The target is the small ribosomal subunit protein bS16. Every structure and binding verdict below was computed by prediction, and none was measured in a lab.

Target sequence: MAVKIRLARGGAKKRPFYRVVVANATAPRDGDFLEKVGTYDPMLALDNSERVVLKKDRIEYWLGTGAKPTERVAKFIEQAGVTLPEKVKKEMEVKAKNRKARPSKKEDKEA

Starting nanobody, numbered sequentially along the chain: DVQLQASGGGSVQAGGSLRLSCVASQNISNIVEMGWYRQVPGSQRERVALIFFDDPKYAGSVEGRFTISRDNAKNSIYLQMNNLKPEDSAVYYCRAFYGRNYWGQGTQVTVSS

Here is the predicted structure of the unmutated complex.
């Protein structure tokens, strides 16, 4: 069963709050998840340790099991200091190239 | 190693408008969080506006008056400041988060009553 790591938006309309969650790929975006592995509260001060909270060991564990981060999650966690597996980095590079390429190029979808 | 160049500051009467620009040295579509901060002498920098991917957020004191936006084609973010007040006077800094915080040199905004 495919497992993904994705952002889940919560909080009030003017006070959004984000969770980084591990979920089965077949689960609804607002449905159950296997584990919450991080939070992001952009309204907190830059020096507040609760602004960006990533359970790096848990994220690395799930990546090691083959969990697939969405493109936004991969960018976010890498820029927050999590090392991505080389396979994930290569997949992101291919998707970025295909997104900027001519419309005749097609990006293969995962099953 | 993101370089940021902020511009668009100046002097304006209360009620007026200014548009700040911040040009980045690399493709901002890969930068997940950018924003504007301001500082008056003797105080800490305070958040004015930020954008996480395409989701903007504002300090309460500027919401409804300021609008942050991004233009990936020009590698820039902007801050449209309307209905300016004397308390908006400060040095405005552009920020990008890309593994660490990167700051621009700042641009002075002065609002006279």
């Amino acid at each position: 069963m495919a497992v993904k790591i994705r952002l889940a938006r919560g909080g009030a309309k003017k006070r959004p709050f984000y969770r980084v969650v591990v979920a089965n790929a077949t689960a609804p975006r607002d449905g159950d998840f296997l584990e919450k592995v991080g939070t992001y509260d952009p309204m907190l001060a830059l020096d507040n340790s609760e602004r960006v909270v990533l359970k790096k060991d848990r994220i690395e564990y799930w990546l090691g099991t083959g969990a697939k981060p969405t493109e936004r999650v991969a960018k976010f966690i890498e820029q927050a200091g999590v090392t991505l597996p080389e396979k994930v980095k290569k997949e992101m590079e291919v998707k970025a190239k295909n997104r900027k390429a001519r419309p005749s190029k097609k990006e293969d979808k995962e099953a | 190693d993101v370089q940021l160049q902020a511009s668009g500051g100046g002097s304006v009467q209360a009620g007026g408008s200014l548009r700040l620009s911040c040009v980045a040295s690399q493709n901002i579509s890969n930068i997940v969080e950018m924003g504007w901060y301001r500082q008056v002498p003797g105080s800490q920098r305070e958040r004015v506006a930020l954008i996480f991917f395409d989701d903007p957020k504002y300090a309460g004191s500027v919401e409804g008056r300021f609008t942050i936006s991004r233009d990936n084609a020009k590698n820039s973010i902007y801050l449209q400041m309307n209905n300016l007040k004397p308390e908006d006077s400060a040095v405005y800094y552009c920020r990008a988060f890309y593994g660490r915080n990167y700051w621009g040199q700042g641009t002075q905004v002065t609002v006279s009553s």

## Round 1: Ile31Tyr and Phe97Leu

The first pair of swaps was Ile31Tyr in CDR1 and Phe97Leu in CDR3. Predicted affinity fell far below that of the starting design, which stayed the current lead. In that design, Ile31 only grazed the target's Gln79, while Phe97 rested against Gln79 and Ala80 on a target helix. The variant gave no trustworthy binding arrangement, so its new contacts can't be read. Leucine is smaller than phenylalanine and lacks its flat ring, which may have weakened the CDR3 contact, but the two swaps can't be separated.

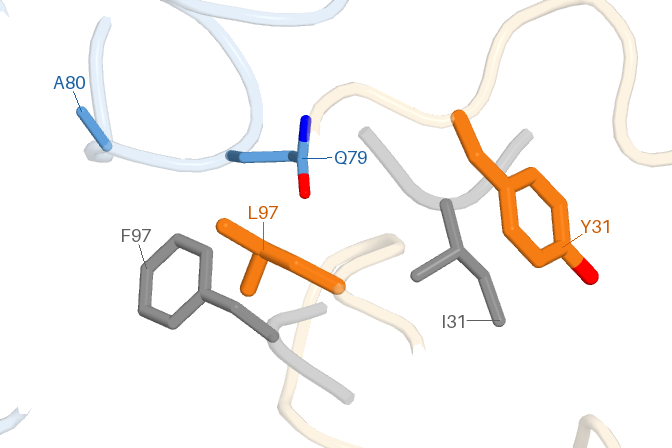
Phe97Leu and Ile31Tyr, with the old side chains in gray, the new ones in orange, and the target's Gln79 and Ala80 in blue. Only one of the repeated predictions is pictured each time, with dashes for its possible hydrogen bonds; the discussion ignores those that don't recur across predictions.

## Round 2: Glu33Leu and Phe53Leu

Next came Glu33Leu in CDR1 and Phe53Leu in CDR2. The result was a much poorer predicted binder, and the starting design remained the lead. Glu33 had been doing polar work there, with a hydrogen bond to the target's Tyr40 and a salt bridge to its Arg51. Phe53 lay against the target's Arg72. No dependable pose came back for the variant. Leucine has no charge with which to answer Arg51, a likely part of the loss, though Phe53Leu was changed at the same time.

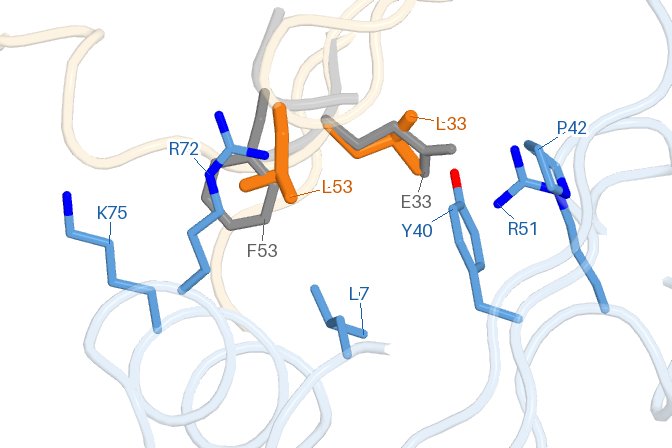
Glu33Leu and Phe53Leu, laid onto the earlier design's pose, near the target's Leu7, Tyr40, Pro42, Arg51, Arg72 and Lys75.

## Round 3: Phe53Leu and Lys57Phe

This round combined Phe53Leu with Lys57Phe, both in CDR2. The pair was predicted to bind more tightly than the starting design, by a plain margin, and became the current lead. Lys57 had touched the target's Pro16, Tyr18 and Met43 and hydrogen-bonded to Tyr18. Phe57 gave up that hydrogen bond, kept all three neighbors and added Pro42. An aromatic ring probably suits this largely nonpolar patch better than a charged chain. Leu53 still reached Arg72, but the neighboring Asp54 lost its salt bridge to that same residue, so the gain came despite a cost nearby.

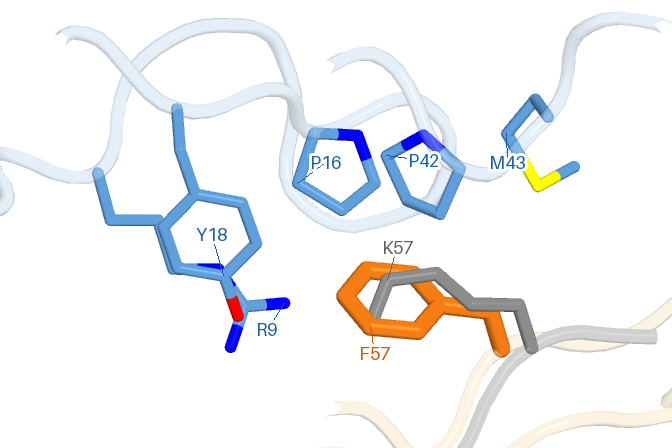
Lys57Phe beside the target's Arg9, Pro16, Tyr18, Pro42 and Met43.

## Round 4: Leu50Met and Arg95Asn

Leu50Met in CDR2 was joined by Arg95Asn in CDR3. Computed binding went down sharply, and the lead from round 3 was kept. Met50 held the same contact with the target's Pro42 that Leu50 had made. Arg95 had rested on the target's Leu46, even though it sat near the like-charged Arg51; Asn95 escaped that repulsion but scarcely reached Leu46. Meanwhile the binder's Arg47 moved close to Arg51, bringing a like charge back. The shorter Asn95 may simply have given up too much contact, though the pairing leaves this open.

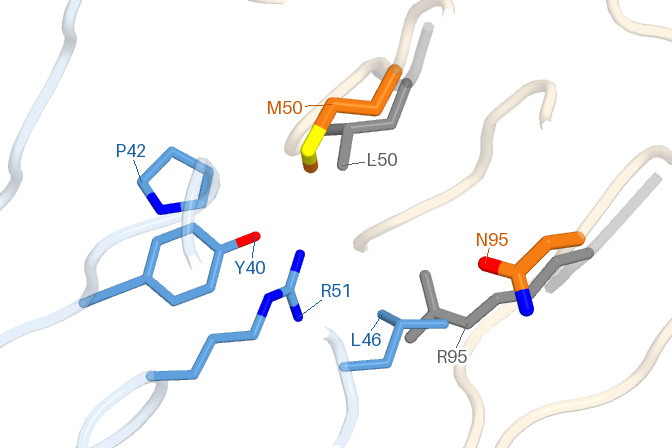
Leu50Met and Arg95Asn near the target's Tyr40, Pro42, Leu46 and Arg51.

## Round 5: Phe52Trp and Leu53Glu

Two neighbors in CDR2 changed together: Phe52Trp and Leu53Glu. Predicted affinity was far lower, so the lead did not move. Phe52 had been surrounded by the target's Leu7, Tyr18, Tyr40 and Phe76, while Leu53 lay on Arg72. The prediction offered no reliable placement for the variant. Glu53 could in principle have attracted Arg72, yet any such benefit did not rescue the pair. One possible reason is that tryptophan is too large for the space phenylalanine had filled.

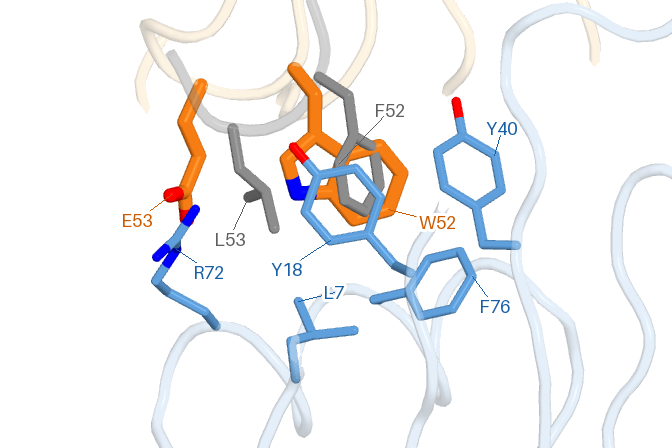
Phe52Trp and Leu53Glu, laid onto the earlier design's pose, with the target's Leu7, Tyr18, Tyr40, Arg72 and Phe76.

## Round 6: Val32Thr and Phe52Tyr

Here Val32Thr in CDR1 was tried alongside Phe52Tyr in CDR2. The variant was predicted to bind much more weakly than the lead, which was retained. Val32 had touched the target's Lys75 and Gln79, and Phe52 had kept its four neighbors, Leu7, Tyr18, Tyr40 and Phe76. Again no pose could be trusted. Both swaps add a hydroxyl group to a side chain that had been purely nonpolar, and that added polarity may fit poorly here. Which swap mattered more is unknown.

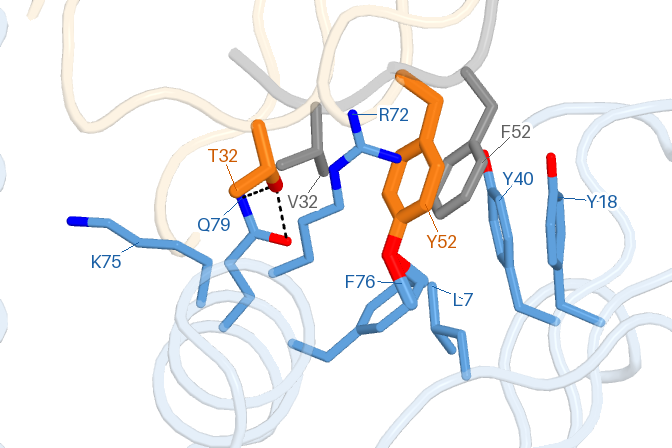
Phe52Tyr and Val32Thr near the target's Leu7, Tyr18, Tyr40, Arg72, Lys75, Phe76 and Gln79.

## Round 7: Leu50Ile and Phe52Leu

Leu50Ile and Phe52Leu, both in CDR2, made up the next variant. It was a far poorer predicted binder, and the lead held. This time the nanobody shifted on the target. Ile50 lost Pro42 and only brushed Met43. Leu52 kept Tyr18 but exchanged Leu7, Tyr40 and Phe76 for Pro16 and Pro42. In CDR1, Val32 let go of Lys75 and Gln79 and met Tyr40 instead. The smaller, nonaromatic Leu52 probably could not fill the place of Phe52, although Leu50Ile may have contributed to the shift.

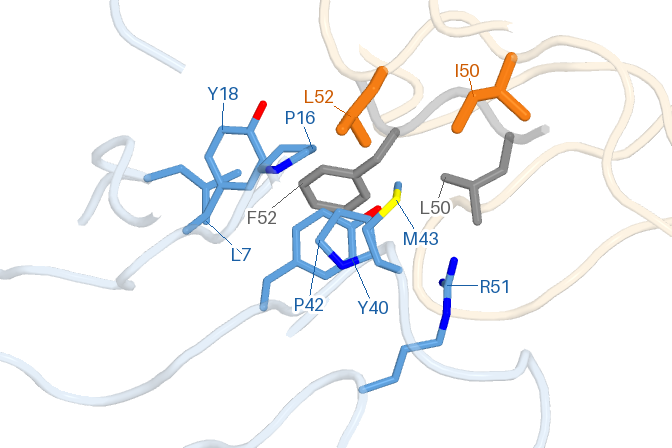
Phe52Leu and Leu50Ile near the target's Leu7, Pro16, Tyr18, Tyr40, Pro42, Met43 and Arg51.

## Round 8: Leu53Phe and Phe97Trp

Leu53Phe restored the original CDR2 residue, while Phe97Trp enlarged a CDR3 side chain. Computed binding went up by a large margin, and this design became the current lead. Phe53 touched the target's Arg72 and Lys75, where Leu53 had reached only Arg72, and the salt bridge from Asp54 to Arg72 returned. In the previous lead Phe97 had merely skimmed Gln79; Trp97 lay against Phe76, Gln79 and Ala80. The larger aromatic surface likely helped along this helix, but the two swaps share the credit.

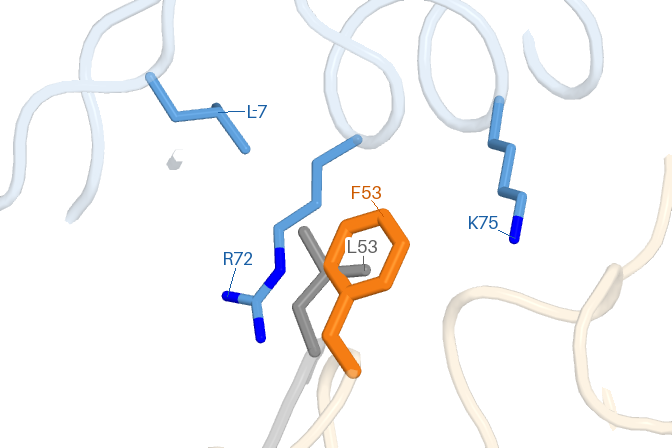
Leu53Phe near the target's Leu7, Arg72 and Lys75.

## Round 9: Phe53Leu and Tyr98Arg

Phe53Leu returned, now with Tyr98Arg in CDR3. Predicted affinity dropped clearly, and the lead from round 8 stayed in place. Leu53 kept Arg72 but lost Lys75, and the Asp54 salt bridge to Arg72 disappeared once more. Arg98 hardly met the target's Gln79, which Tyr98 had rested against. A new backbone hydrogen bond from Val32 to Gln79 did not make up the difference. Reduced contact at both changed positions is a plausible cause.

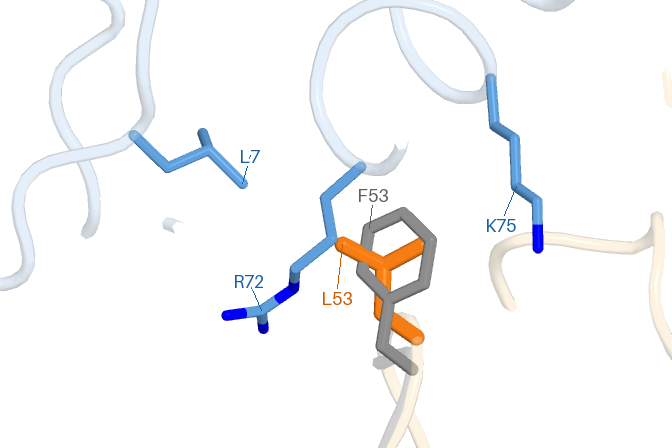
Phe53Leu near the target's Leu7, Arg72 and Lys75.

## Round 10: Val32Phe and Phe53Leu

The same Phe53Leu was then paired with Val32Phe in CDR1. The variant was a much poorer predicted binder than the lead, which carried on unchanged. Val32 had touched the target's Lys75, Phe76 and Gln79. Phe32 kept Phe76, gained Tyr40, and lost both Lys75 and Gln79. Leu53 again reached Arg72 without Lys75. The bulkier ring at position 32 was perhaps too large to sit where valine had, but Phe53Leu clouds the comparison.

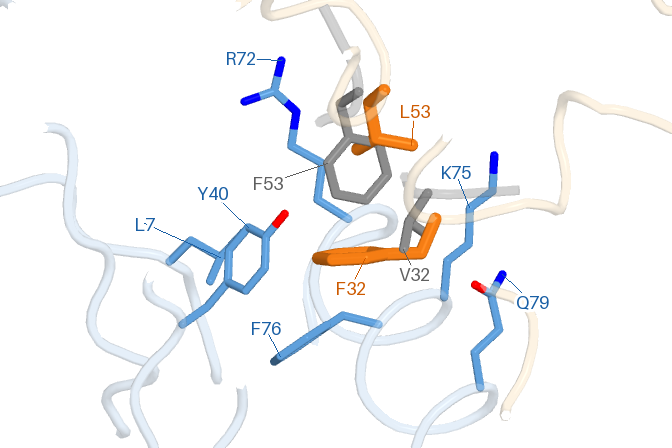
Val32Phe and Phe53Leu near the target's Leu7, Tyr40, Arg72, Lys75, Phe76 and Gln79.

## Round 11: Leu50Phe and Asp55Tyr

Leu50Phe and Asp55Tyr put two aromatic residues into CDR2. Predicted affinity fell heavily, leaving the lead as it was. On paper there were gains: Phe50 added Met43 to Pro42, and Tyr55 lay on Tyr18 and hydrogen-bonded to Arg72. Against that, Asp55's hydrogen bond to Tyr18 was gone, Phe57 lost Pro16, and the binder's Arg47 came close to the like-charged Arg51. The extra bulk may have disturbed its surroundings, but the contacts alone don't account for so large a drop.

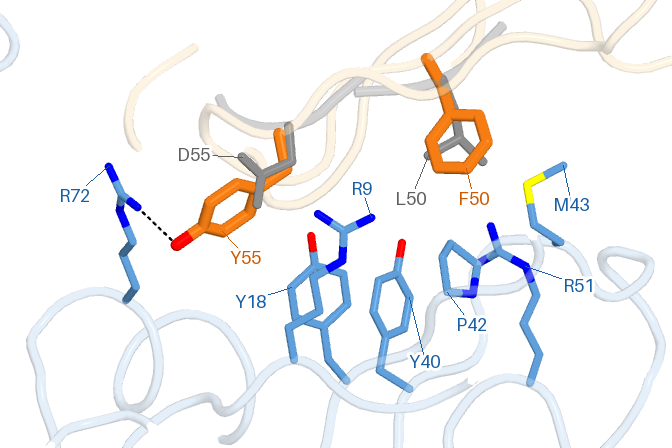
Leu50Phe and Asp55Tyr near the target's Arg9, Tyr18, Tyr40, Pro42, Met43, Arg51 and Arg72.

## Round 12: Phe52Arg and Phe57Ile

Phe52Arg and Phe57Ile replaced both of these CDR2 aromatics. The pair was predicted to bind far more weakly, and the lead was kept. Phe52 had its contacts with Leu7, Tyr18, Tyr40 and Phe76; Phe57 had Pro16, Tyr18, Pro42 and Met43. The model did not settle on a credible pose for the replacements. A charged arginine is an unlikely match for the mostly nonpolar surroundings of Phe52, though the share owed to Phe57Ile is unclear.

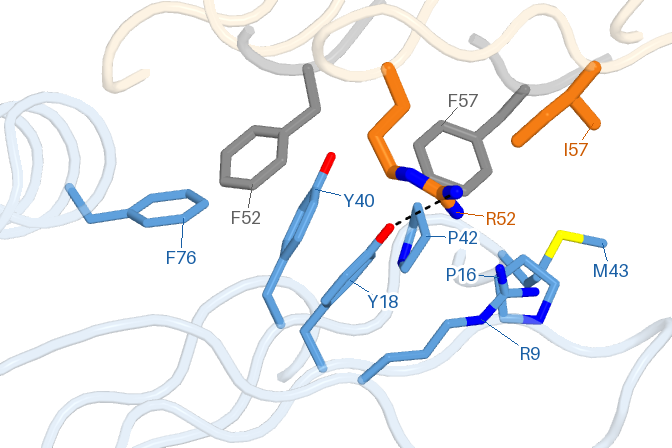
Phe52Arg and Phe57Ile near the target's Arg9, Pro16, Tyr18, Tyr40, Pro42, Met43 and Phe76.

## Round 13: Asn30Asp and Trp97Phe

Asn30Asp in CDR1 was combined with Trp97Phe in CDR3. Predicted affinity was essentially level with the lead, which therefore kept its place. Phe97 held on to the target's Gln79 and Ala80 but lost Phe76. On the other side, the backbones of Asp30 and Val32 each formed a hydrogen bond to Gln79. These small gains and losses may have balanced, so the round does not show that tryptophan and phenylalanine are equivalent at position 97.

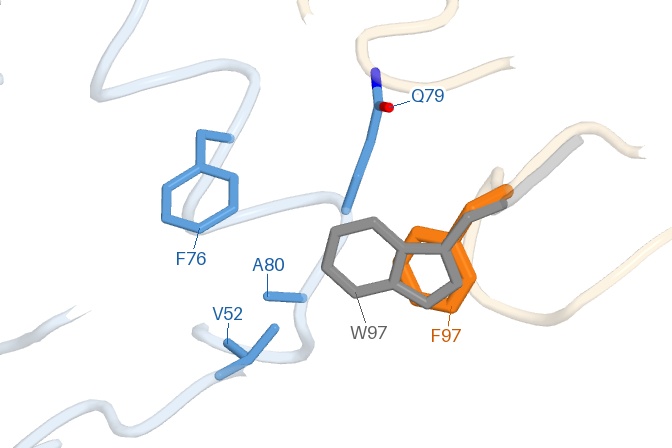
Trp97Phe near the target's Val52, Phe76, Gln79 and Ala80.

## Round 14: Phe52Tyr and Phe57Ile

Phe52Tyr and Phe57Ile, each already seen with another partner, were now tried together. Computed binding went down steeply, and the lead survived. No believable pose emerged, so the fate of the contacts around Tyr18, which both phenylalanines had touched, is unknown. Isoleucine is nonpolar but has no aromatic ring, and tyrosine adds a polar group; either difference could have hurt.

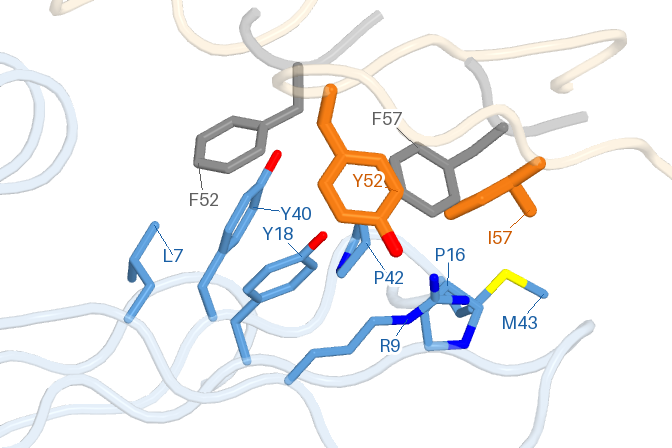
Phe52Tyr and Phe57Ile near the target's Leu7, Arg9, Pro16, Tyr18, Tyr40, Pro42 and Met43.

## Round 15: Phe57Asp and Gly99Asn

Phe57Asp in CDR2 was accompanied by Gly99Asn in CDR3. This was a far weaker predicted binder, and the lead remained. Gly99 had done little beyond grazing Gln79, whereas Phe57 covered Pro16, Tyr18, Pro42 and Met43. The variant's pose was too uncertain to interpret. A small, charged aspartate probably cannot replace a broad nonpolar ring on that patch, although Gly99Asn was not tested separately.

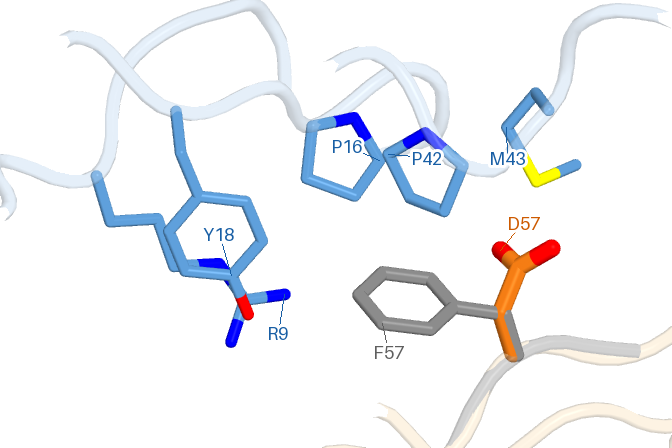
Phe57Asp, laid onto the earlier design's pose, near the target's Arg9, Pro16, Tyr18, Pro42 and Met43.

## Round 16: Val32His and Tyr98Phe

Val32His in CDR1 was matched with Tyr98Phe in CDR3. Predicted affinity was much lower, so the lead was not replaced. His32 kept Phe76 and Gln79 but lost Lys75, and Glu33 no longer lay against Tyr40. Phe98 touched Gln79 just as Tyr98 had. The more polar histidine may be less suited to this spot than valine, but the modest contact changes don't fully explain the size of the fall.

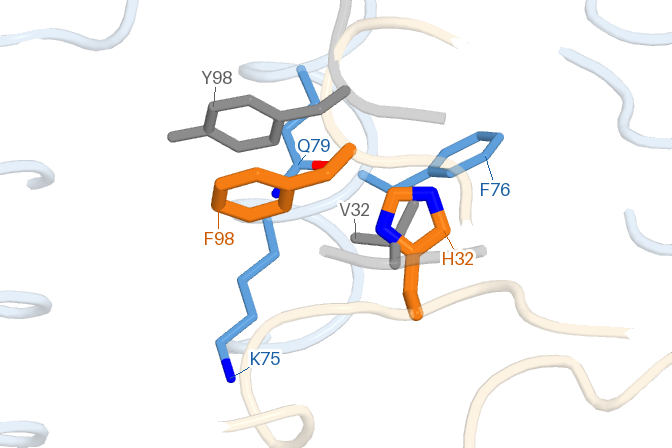
Val32His and Tyr98Phe near the target's Lys75, Phe76 and Gln79.

## The final design

The best design overall was the one from round 8. It differs from the start by Lys57Phe and Phe97Trp, with Phe53 back in place, and its predicted affinity is far higher than the starting design's.

Final nanobody: DVQLQASGGGSVQAGGSLRLSCVASQNISNIVEMGWYRQVPGSQRERVALIFFDDPFYAGSVEGRFTISRDNAKNSIYLQMNNLKPEDSAVYYCRAWYGRNYWGQGTQVTVSS

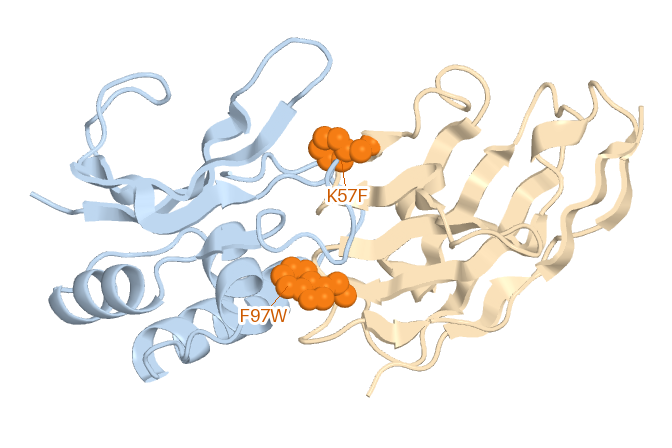
The whole final complex, with the target in pale blue, the binder in pale orange, and the side chains that differ from the start as orange spheres.

## What this target wants from a binder

The predictions favor a nonpolar, aromatic center in CDR2. Phe52 meets Leu7, Tyr18, Tyr40 and Phe76, and every variant that replaced it, whether with tryptophan, tyrosine, leucine or arginine, fared far worse, though always with a second swap. Phe57 suits the patch of Pro16, Tyr18, Pro42 and Met43; isoleucine and aspartate appeared there only in losing pairs. Leu50, on Pro42, is best left alone on present evidence.

Along the helix bearing Phe76, Gln79 and Ala80, a large aromatic at position 97 looks favorable, with tryptophan or phenylalanine both workable. Val32 seems to call for a compact, nonpolar side chain, since threonine, phenylalanine and histidine all came with large losses.

Charge matters at the edges. Glu33 pairs with Arg51 and Asp54 with Arg72, so acidic residues are worth keeping there. Phe53 also touches Arg72 and Lys75; leucine was tolerated in one improved pair, but phenylalanine was part of the best design. What the predictions advise against is putting polar or charged groups into the nonpolar center, or trimming side chains that cover it. Because the swaps came in pairs, testing them singly would be the natural way to firm up these lessons.